# A nanobody against a DUF6968 domain

The surface this nanobody covers has three parts: a loop leading into a short strand, a second strand ending in an acidic loop residue, and one face of a helix. It belongs to a DUF6968 domain-containing protein from Pseudomonadota.

Target: MIETPFVDRRFELDGGELIVRFFAPSKAPGGEFQCPYVIGWPEREVRRYACGEDGLQALMLAMRTVHSDLVESDAYKAGRLTWCDQADLDLPPTWGVGPLYDRPPQP

Starting nanobody: QVQLVESGGGLVQPGGSLRLSCAASRSISSFFIMGWYRQAPGKERESVASHFRSGRTEYADSVKGRFTISRDNAKNTVYLQMNSLKPEDTAVYYCTTKGNYEQGPSWGQGTQVTVSS

In silico complex, binder last:
């Protein structure tokens, strides 16, 4: 039963928002973990899930697939899709760098 | 697109054994999961056994210790060895595959298993 998204991200799209929602991974009857996600395109929602050996793998694969889908979209290629006003969407496998992040603490 | 063809079903007495096979139209080494589901008349389809690319296996509680799933990547075939069969194992058995990114599983057409005196 899916109640609310586990996490989401709001992207800038054409003066409005594109909302991507991830739902908590759960174990399916076949033993795989599934992480559902929704890409809220204005013309239609895309509802899919990723599968993993555990919930973390499923979540990471869901985020990776979303990243791929977004950067391959016409909106992104036309510069109409950004996050925090940048083209870097900060999703796996390349994330956690650039001007939105503090320098890591020294050990 | 993968095509799955199940075989090996039939009529068997309680306590007997059968081996189901599922031949795939392309390499099975790339699939995240290969598995078996079953559906008895008037019941929902239920998971029976799964074999993950990692080598991990999962079984429904009702078949643990009696059923064994295995893969033969060279033959693109998944097997379900069914021992100590009971009347409640009577069902149509379906082979299935699933990837990490697919919307839903691929299914075969099914093979009937009947366990009866």
């Amino acid at each position: 039963m899916i109640e609310t998204p586990f996490v989401d991200r709001r992207f800038e799209l054409d003066g409005g928002e594109l909302i991507v929602r991830f739902f908590a991974p759960s174990k399916a009857p076949g033993g795989e973990f599934q992480c559902p996600y929704v890409i809220g395109w204005p013309e239609r929602e895309v509802r899919r899930y990723a599968c993993g050996e555990d919930g973390l793998q499923a979540l990471m694969l869901a985020m990776r697939t979303v990243h791929s889908d977004l950067v391959e979209s016409d909106a992104y290629k036309a510069g109409r899709l950004t996050w925090c006003d940048q083209a870097d969407l900060d999703l796996p496998p390349t994330w956690g760098v650039g001007p939105l992040y503090d320098r890591p603490p020294q050990p | 697109q993968v095509q799955l063809v199940e075989s090996g079903g039939g009529l068997v007495q309680p306590g007997g054994s059968l081996r189901l096979s599922c031949a795939a139209s392309r390499s099975i080494s790339s699939f995240f999961i290969m598995g078996w589901y079953r559906q008895a008349p008037g019941k929902e389809r239920e998971s029976v056994a799964s074999h993950f690319r990692s080598g991990r296996t999962e079984y429904a509680d009702s078949v643990k210790g009696r059923f064994t799933i295995s893969r033969d990547n060279a033959k693109n075939t998944v097997y379900l060895q069914m021992n100590s069969l009971k009347p409640e194992d009577t069902a149509v058995y379906y082979c299935t595959t699933k990837g990490n990114y697919e919307q839903g599983p691929s299914w075969g057409q099914g093979t009937q298993v009947t366990v009866s005196s």

All structures and binding outcomes here come from computation, not measurement. Numbering is sequential along each chain, without an antibody scheme. Mutations are always in the binder, and each step modifies the running best, initially the starting nanobody.

## Step 1: p.Glu58Phe

Glu58, in CDR2, forms a salt bridge with target Lys27 and rests against Gly31. Once p.Glu58Phe is made, the binder is predicted to grip about as tightly as the running best does.

The ring lies against target Pro29, Gly30 and Gly31, and this packing may offset the lost charge pair. Glu58 stays.

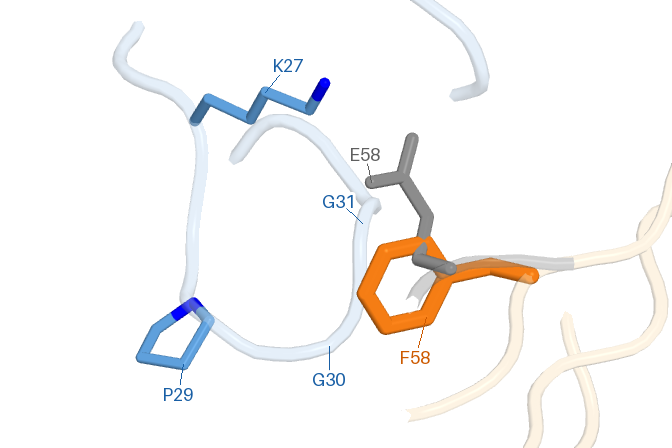
p.Glu58Phe beside target Lys27, Pro29, Gly30 and Gly31, with the old side chain gray, the new one orange and target residues blue. Throughout, dashed lines are the polar contacts of just the one model drawn; the description keeps to bonds found in a majority of the models.

## Step 2: p.Phe32Gln/p.Arg56Tyr

Phe32, in CDR1, covers target Cys51, Gly52 and Glu53. Arg56, in CDR2, salt-bridges to that glutamate and hydrogen-bonds to its backbone and that of target Gly31. With p.Phe32Gln/p.Arg56Tyr, predicted binding is down.

Gln32 reaches target Gln57 and Leu61, and binder Arg53 gains a hydrogen bond to target Glu53, but Tyr56 finds no lasting partner. Losing either the aromatic cover or the salt bridge could be responsible.

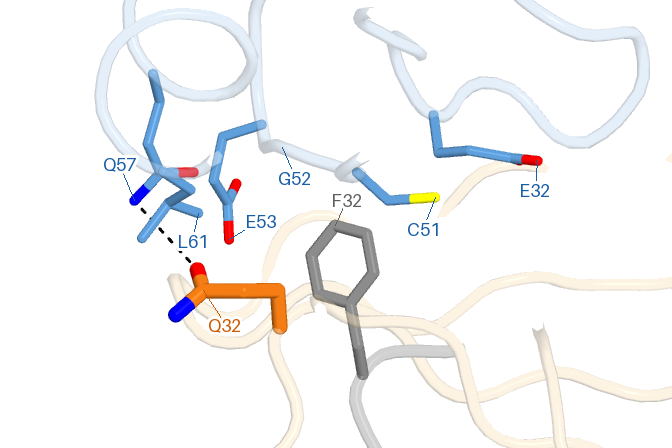
p.Phe32Gln among target Glu32, Cys51, Gly52, Glu53, Gln57 and Leu61.

## Step 3: p.Glu58Ala/p.Lys98Gly

Glu58 pairs with target Lys27. Lys98, in CDR3, salt-bridges to target Glu32, hydrogen-bonds to Tyr49 and touches Cys51. The modelled interaction with the p.Glu58Ala/p.Lys98Gly variant suffers.

Both salt bridges vanish and the binder shifts, with framework residues Tyr37 and Ser47 forming new hydrogen bonds. Since step 1 tolerates losing Glu58, removing the lysine is the likelier cause, though neither mutation is isolated.

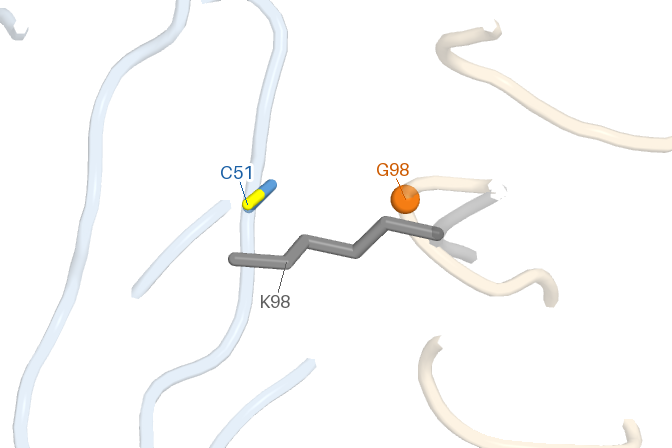
p.Lys98Gly near target Cys51, with the old binder laid onto the new pose.

## Step 4: p.Tyr101Lys/p.Glu102Arg

In CDR3, Tyr101 leans on the target helix at Leu61 and Thr65, while Glu102 grazes target Tyr49. Introducing p.Tyr101Lys/p.Glu102Arg sharply decreases predicted affinity.

The variant cannot be placed reliably, so its contacts are unknown. Adding positive charge near target Arg48 and Arg64 plausibly causes repulsion.

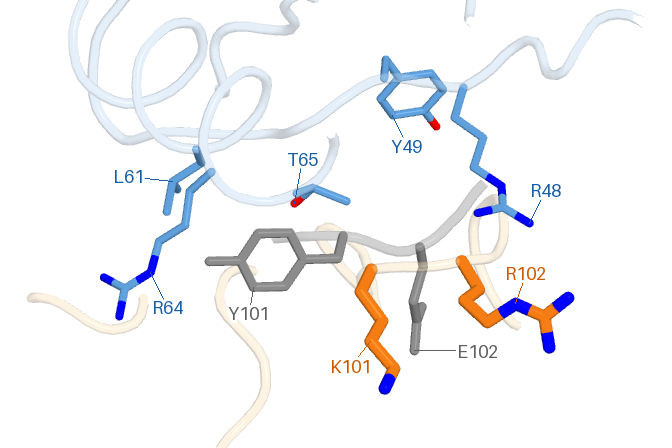
p.Tyr101Lys/p.Glu102Arg laid onto the earlier pose, near target Arg48, Tyr49, Leu61, Arg64 and Thr65.

## Step 5: p.Ser54Ala

Ser54, in CDR2, hydrogen-bonds to target Glu53. After p.Ser54Ala, the expected grip is about as tight as before.

Alanine only brushes the glutamate. The hydroxyl seems dispensable, perhaps because binder Arg56 also holds that residue. Ser54 stays.

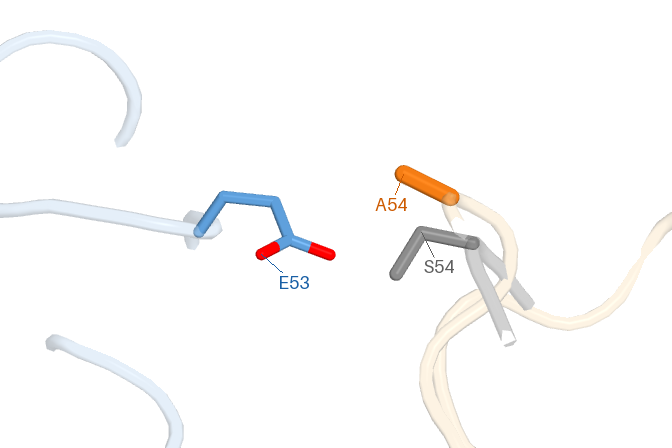
p.Ser54Ala beside target Glu53.

## Step 6: p.Gly104Lys

Gly104, in CDR3, has no persistent contact with the target. With p.Gly104Lys, predicted binding is up, and this becomes the running best.

The lysine just skims target Tyr49, but its neighbor Gln103 gains a hydrogen bond to the Tyr49 backbone. Replacing a flexible glycine may steady the loop against the strand.

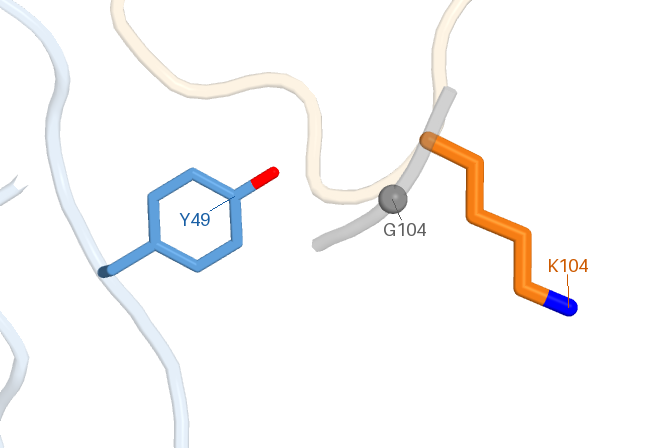
p.Gly104Lys near target Tyr49.

## Step 7: p.Glu102Leu

Glu102 makes only glancing contact with target Tyr49. The computed interaction with the p.Glu102Leu variant suffers.

Leucine settles against target Arg48, while binder Lys98 and Tyr101 lose their packing against target Tyr49 and Ala50, respectively. The new contact apparently disturbs the loop, and an acid may better suit the nearby arginine.

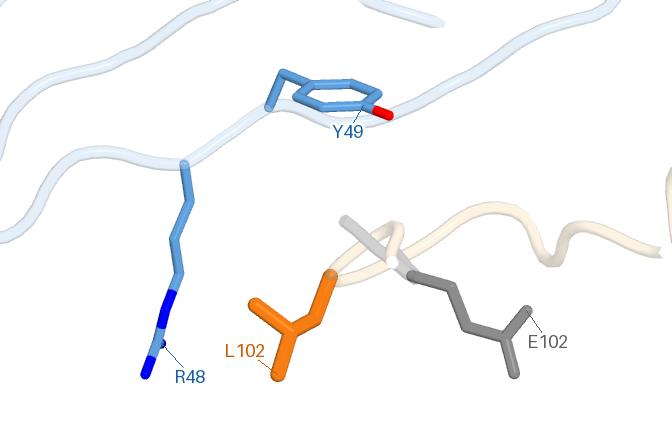
p.Glu102Leu beside target Arg48 and Tyr49.

## Step 8: p.Arg53Ile/p.Tyr101Arg

Arg53, in CDR2, has no regular partner. Tyr101 now touches target Ala50, Leu61 and Thr65 and has a backbone hydrogen bond with Arg48. Introducing p.Arg53Ile/p.Tyr101Arg lowers predicted affinity.

Ile53 hardly reaches target Glu53. Arg101 retains only the Thr65 contact and sits close to target Arg64. Repulsion would fit step 4, although the loss of Arg53 may also contribute.

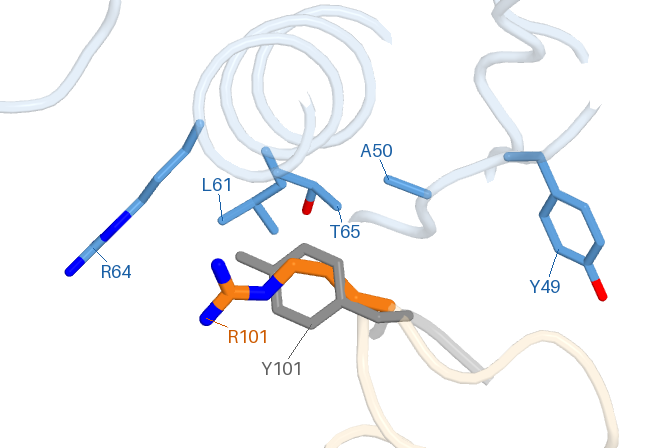
p.Tyr101Arg among target Tyr49, Ala50, Leu61, Arg64 and Thr65.

## Step 9: p.Ile33Leu/p.Asn100Gln

Ile33, in CDR1, now lightly touches target Glu32. Asn100, in CDR3, pairs backbone to backbone with target Cys51 and rests on Leu61. Once p.Ile33Leu/p.Asn100Gln is made, the binder is expected to grip more tightly, so both mutations carry forward.

Leu33 packs against target Glu32. The longer Gln100 keeps the backbone pairing, packs against Cys51 and hydrogen-bonds to target Gln57. Binder Ser54 also nestles against target Glu53. A closer fit seems likely, but neither mutation can be credited alone.

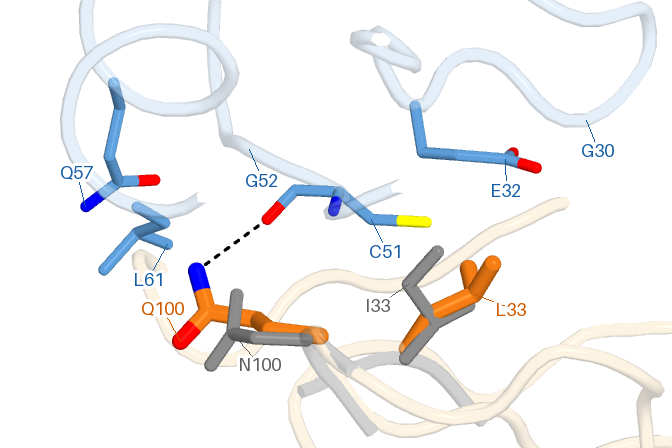
p.Ile33Leu/p.Asn100Gln with target Gly30, Glu32, Cys51, Gly52, Gln57 and Leu61.

## Step 10: p.Arg53Tyr

Binder Arg53 now grazes target Glu53. With p.Arg53Tyr, computed binding is down.

Tyrosine touches just as lightly, so contacts do not explain the drop. Longer-range attraction between the arginine and the glutamate might, and would also fit step 8.

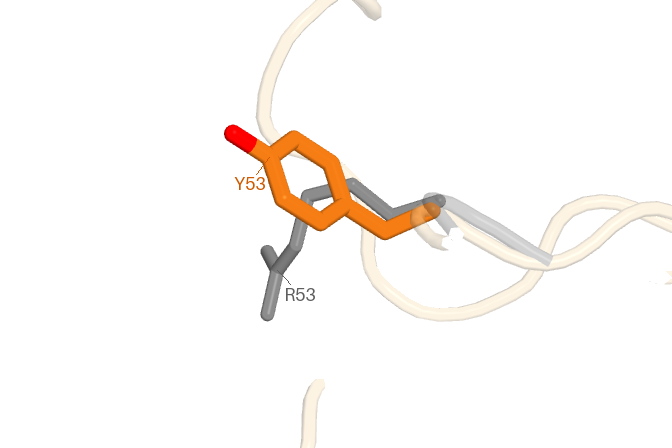
p.Arg53Tyr, with no target residue close enough to be drawn.

## Step 11: p.Gly99Phe

Gly99, in CDR3, brushes target Cys51. The predicted interaction with the p.Gly99Phe variant suffers.

The ring finds no stable contact, and binder Leu33 stops packing against target Glu32. Bulk here probably disturbs how CDR3 and CDR1 fit together.

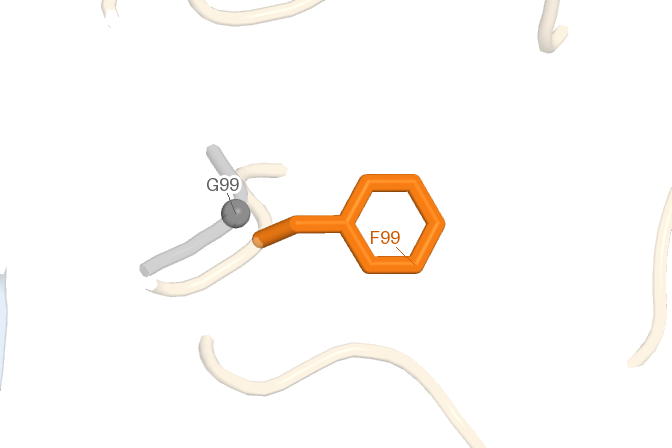
p.Gly99Phe, with no target residue near enough to show.

## Step 12: p.Tyr101Gln

Tyr101 lies against target Ala50, Leu61 and Thr65. Introducing p.Tyr101Gln leaves predicted affinity essentially unchanged.

Glutamine keeps the Leu61 contact and hydrogen-bonds to Thr65. A neutral polar side chain can apparently substitute for the ring, but Tyr101 stays.

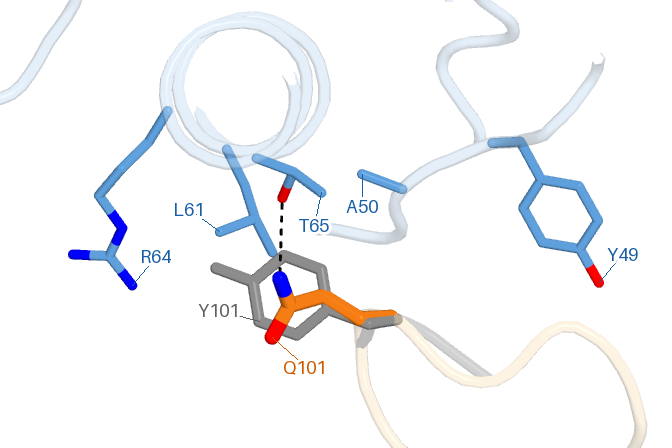
p.Tyr101Gln among target Tyr49, Ala50, Leu61, Arg64 and Thr65.

## Step 13: p.Glu102Asp

Glu102 still only skims target Tyr49. Once p.Glu102Asp is made, the binder is predicted to grip more tightly, making this the running best.

Aspartate touches Tyr49 just as faintly, so the contacts offer no explanation. The shorter acid may favor the loop's bound shape while keeping negative charge near target Arg48.

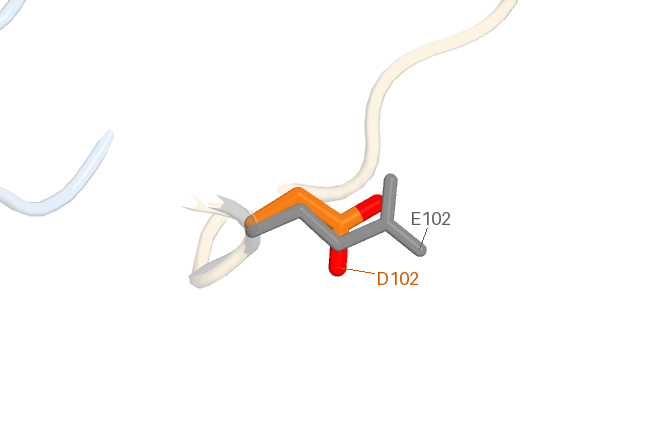
p.Glu102Asp, with no target residue close enough to appear.

## Step 14: p.Phe32Tyr/p.Tyr101Leu

Phe32 covers target Glu32, Cys51, Gly52 and Glu53, and Tyr101 touches target Ala50, Leu61 and Thr65. With p.Phe32Tyr/p.Tyr101Leu, modelled binding is down.

Tyr32 hydrogen-bonds to target Gly52 and Glu53 but packs less widely, while binder Ser54 and Arg56 each lose a hydrogen bond to Glu53. Leu101 gives up Ala50, although Asp102 gains contacts with target Arg48 and Tyr49. The added hydroxyl may compete with CDR2, but either mutation could be responsible.

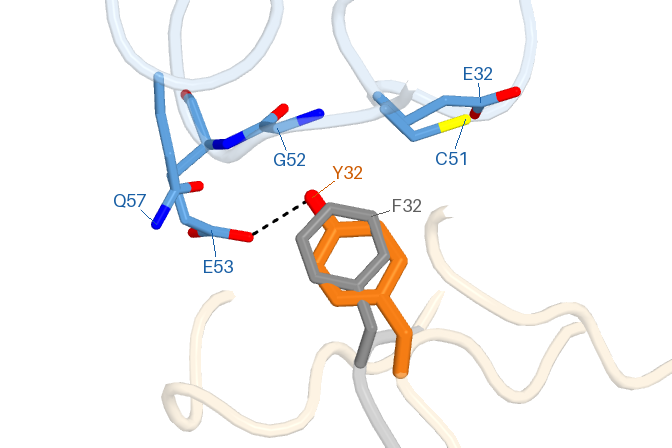
p.Phe32Tyr among target Glu32, Cys51, Gly52, Glu53 and Gln57.

## Step 15: p.Gln100His

Gln100 pairs with the backbone of target Cys51, packs against Cys51 and Leu61, and hydrogen-bonds to Gln57. The computed interaction with the p.Gln100His variant is largely unaffected.

Histidine preserves the backbone pairing and the Leu61 contact but loses the Gln57 bond, suggesting that bond is not essential. Gln100 stays.

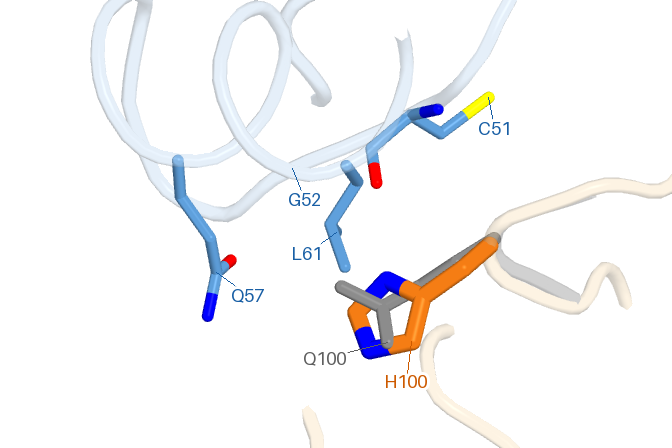
p.Gln100His with target Cys51, Gly52, Gln57 and Leu61.

## Step 16: p.Ser50Leu

Ser50, in CDR2, hydrogen-bonds to the backbone of target Gly30. Introducing p.Ser50Leu decreases predicted affinity.

Leucine cannot make that bond and scarcely touches the loop, while binder Arg56 and Glu58 lose contact with target Gly31. A small polar residue probably lets the loop approach more closely.

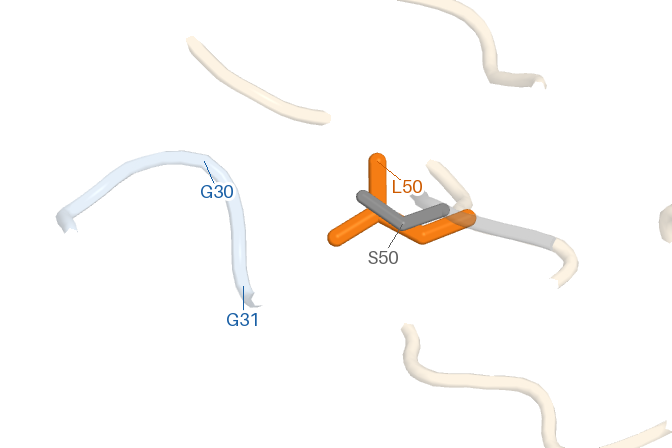
p.Ser50Leu beside target Gly30 and Gly31.

## Step 17: p.Ser54Asn/p.Asp102Ser

Ser54 now packs against target Glu53 and hydrogen-bonds to it, partly through backbone. Asp102 grazes target Tyr49. Once p.Ser54Asn/p.Asp102Ser is made, the binder is expected to grip far more loosely.

Asn54 keeps a hydrogen bond to Glu53 but loses the backbone bond and the packing. Ser102 still grazes Tyr49. These changes hardly explain so large a fall, though extra bulk at 54 and lost charge at 102 could both contribute.

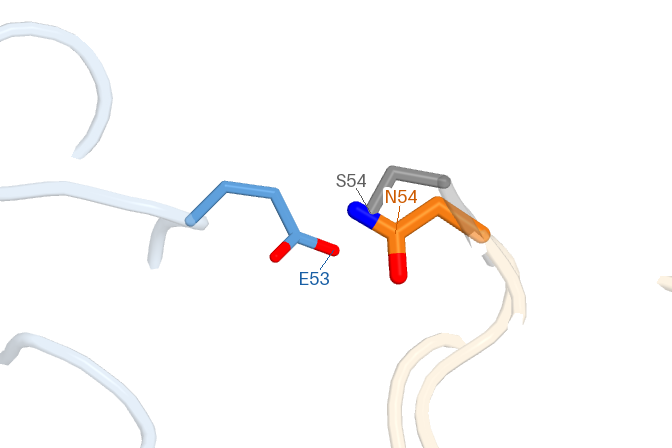
p.Ser54Asn beside target Glu53.

## The resulting design

The overall best comes from step 13 and carries p.Ile33Leu/p.Asn100Gln/p.Glu102Asp/p.Gly104Lys. It is predicted to bind far better than the starting nanobody, with a confidently modelled interface.

Final nanobody: QVQLVESGGGLVQPGGSLRLSCAASRSISSFFLMGWYRQAPGKERESVASHFRSGRTEYADSVKGRFTISRDNAKNTVYLQMNSLKPEDTAVYYCTTKGQYDQKPSWGQGTQVTVSS

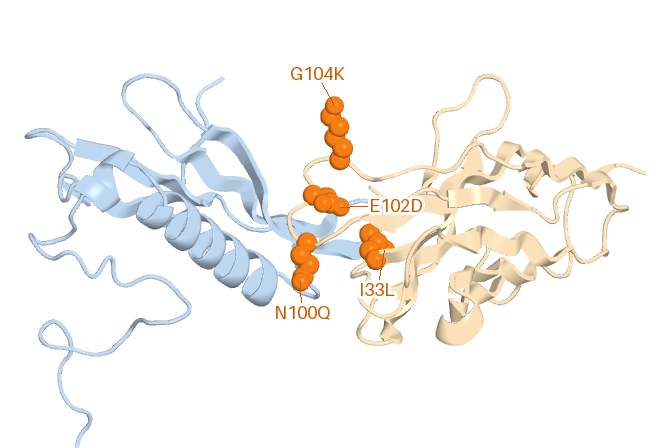
The whole final complex, with the target pale blue, the binder pale orange and side chains that differ from the start as orange spheres.

## What this target wants from a binder

The predictions favor a CDR3 that follows the target's strand from Arg48 to Cys51, with backbone hydrogen bonds at binder positions 100 and 103. Glutamine or histidine suits position 100, and neutral tyrosine or glutamine suits 101, against the helix. Position 102 favors an acid, especially aspartate, and 104 favors lysine over glycine.

The target's Glu32 and Glu53 are met by binder Lys98 and Arg56, with packing from Phe32, Leu33 and Phe52. These are worth keeping, though none is tested alone. The predictions also favor arginine at 53, serine at 50 and a small residue at 54, while 58 accepts glutamate or phenylalanine.

Avoid bulk at binder positions 50 and 99, and avoid removing the acid at 102. Positive charge at 101 or 102, near the target's arginines, also looks unfavorable, though that evidence comes only from paired mutations.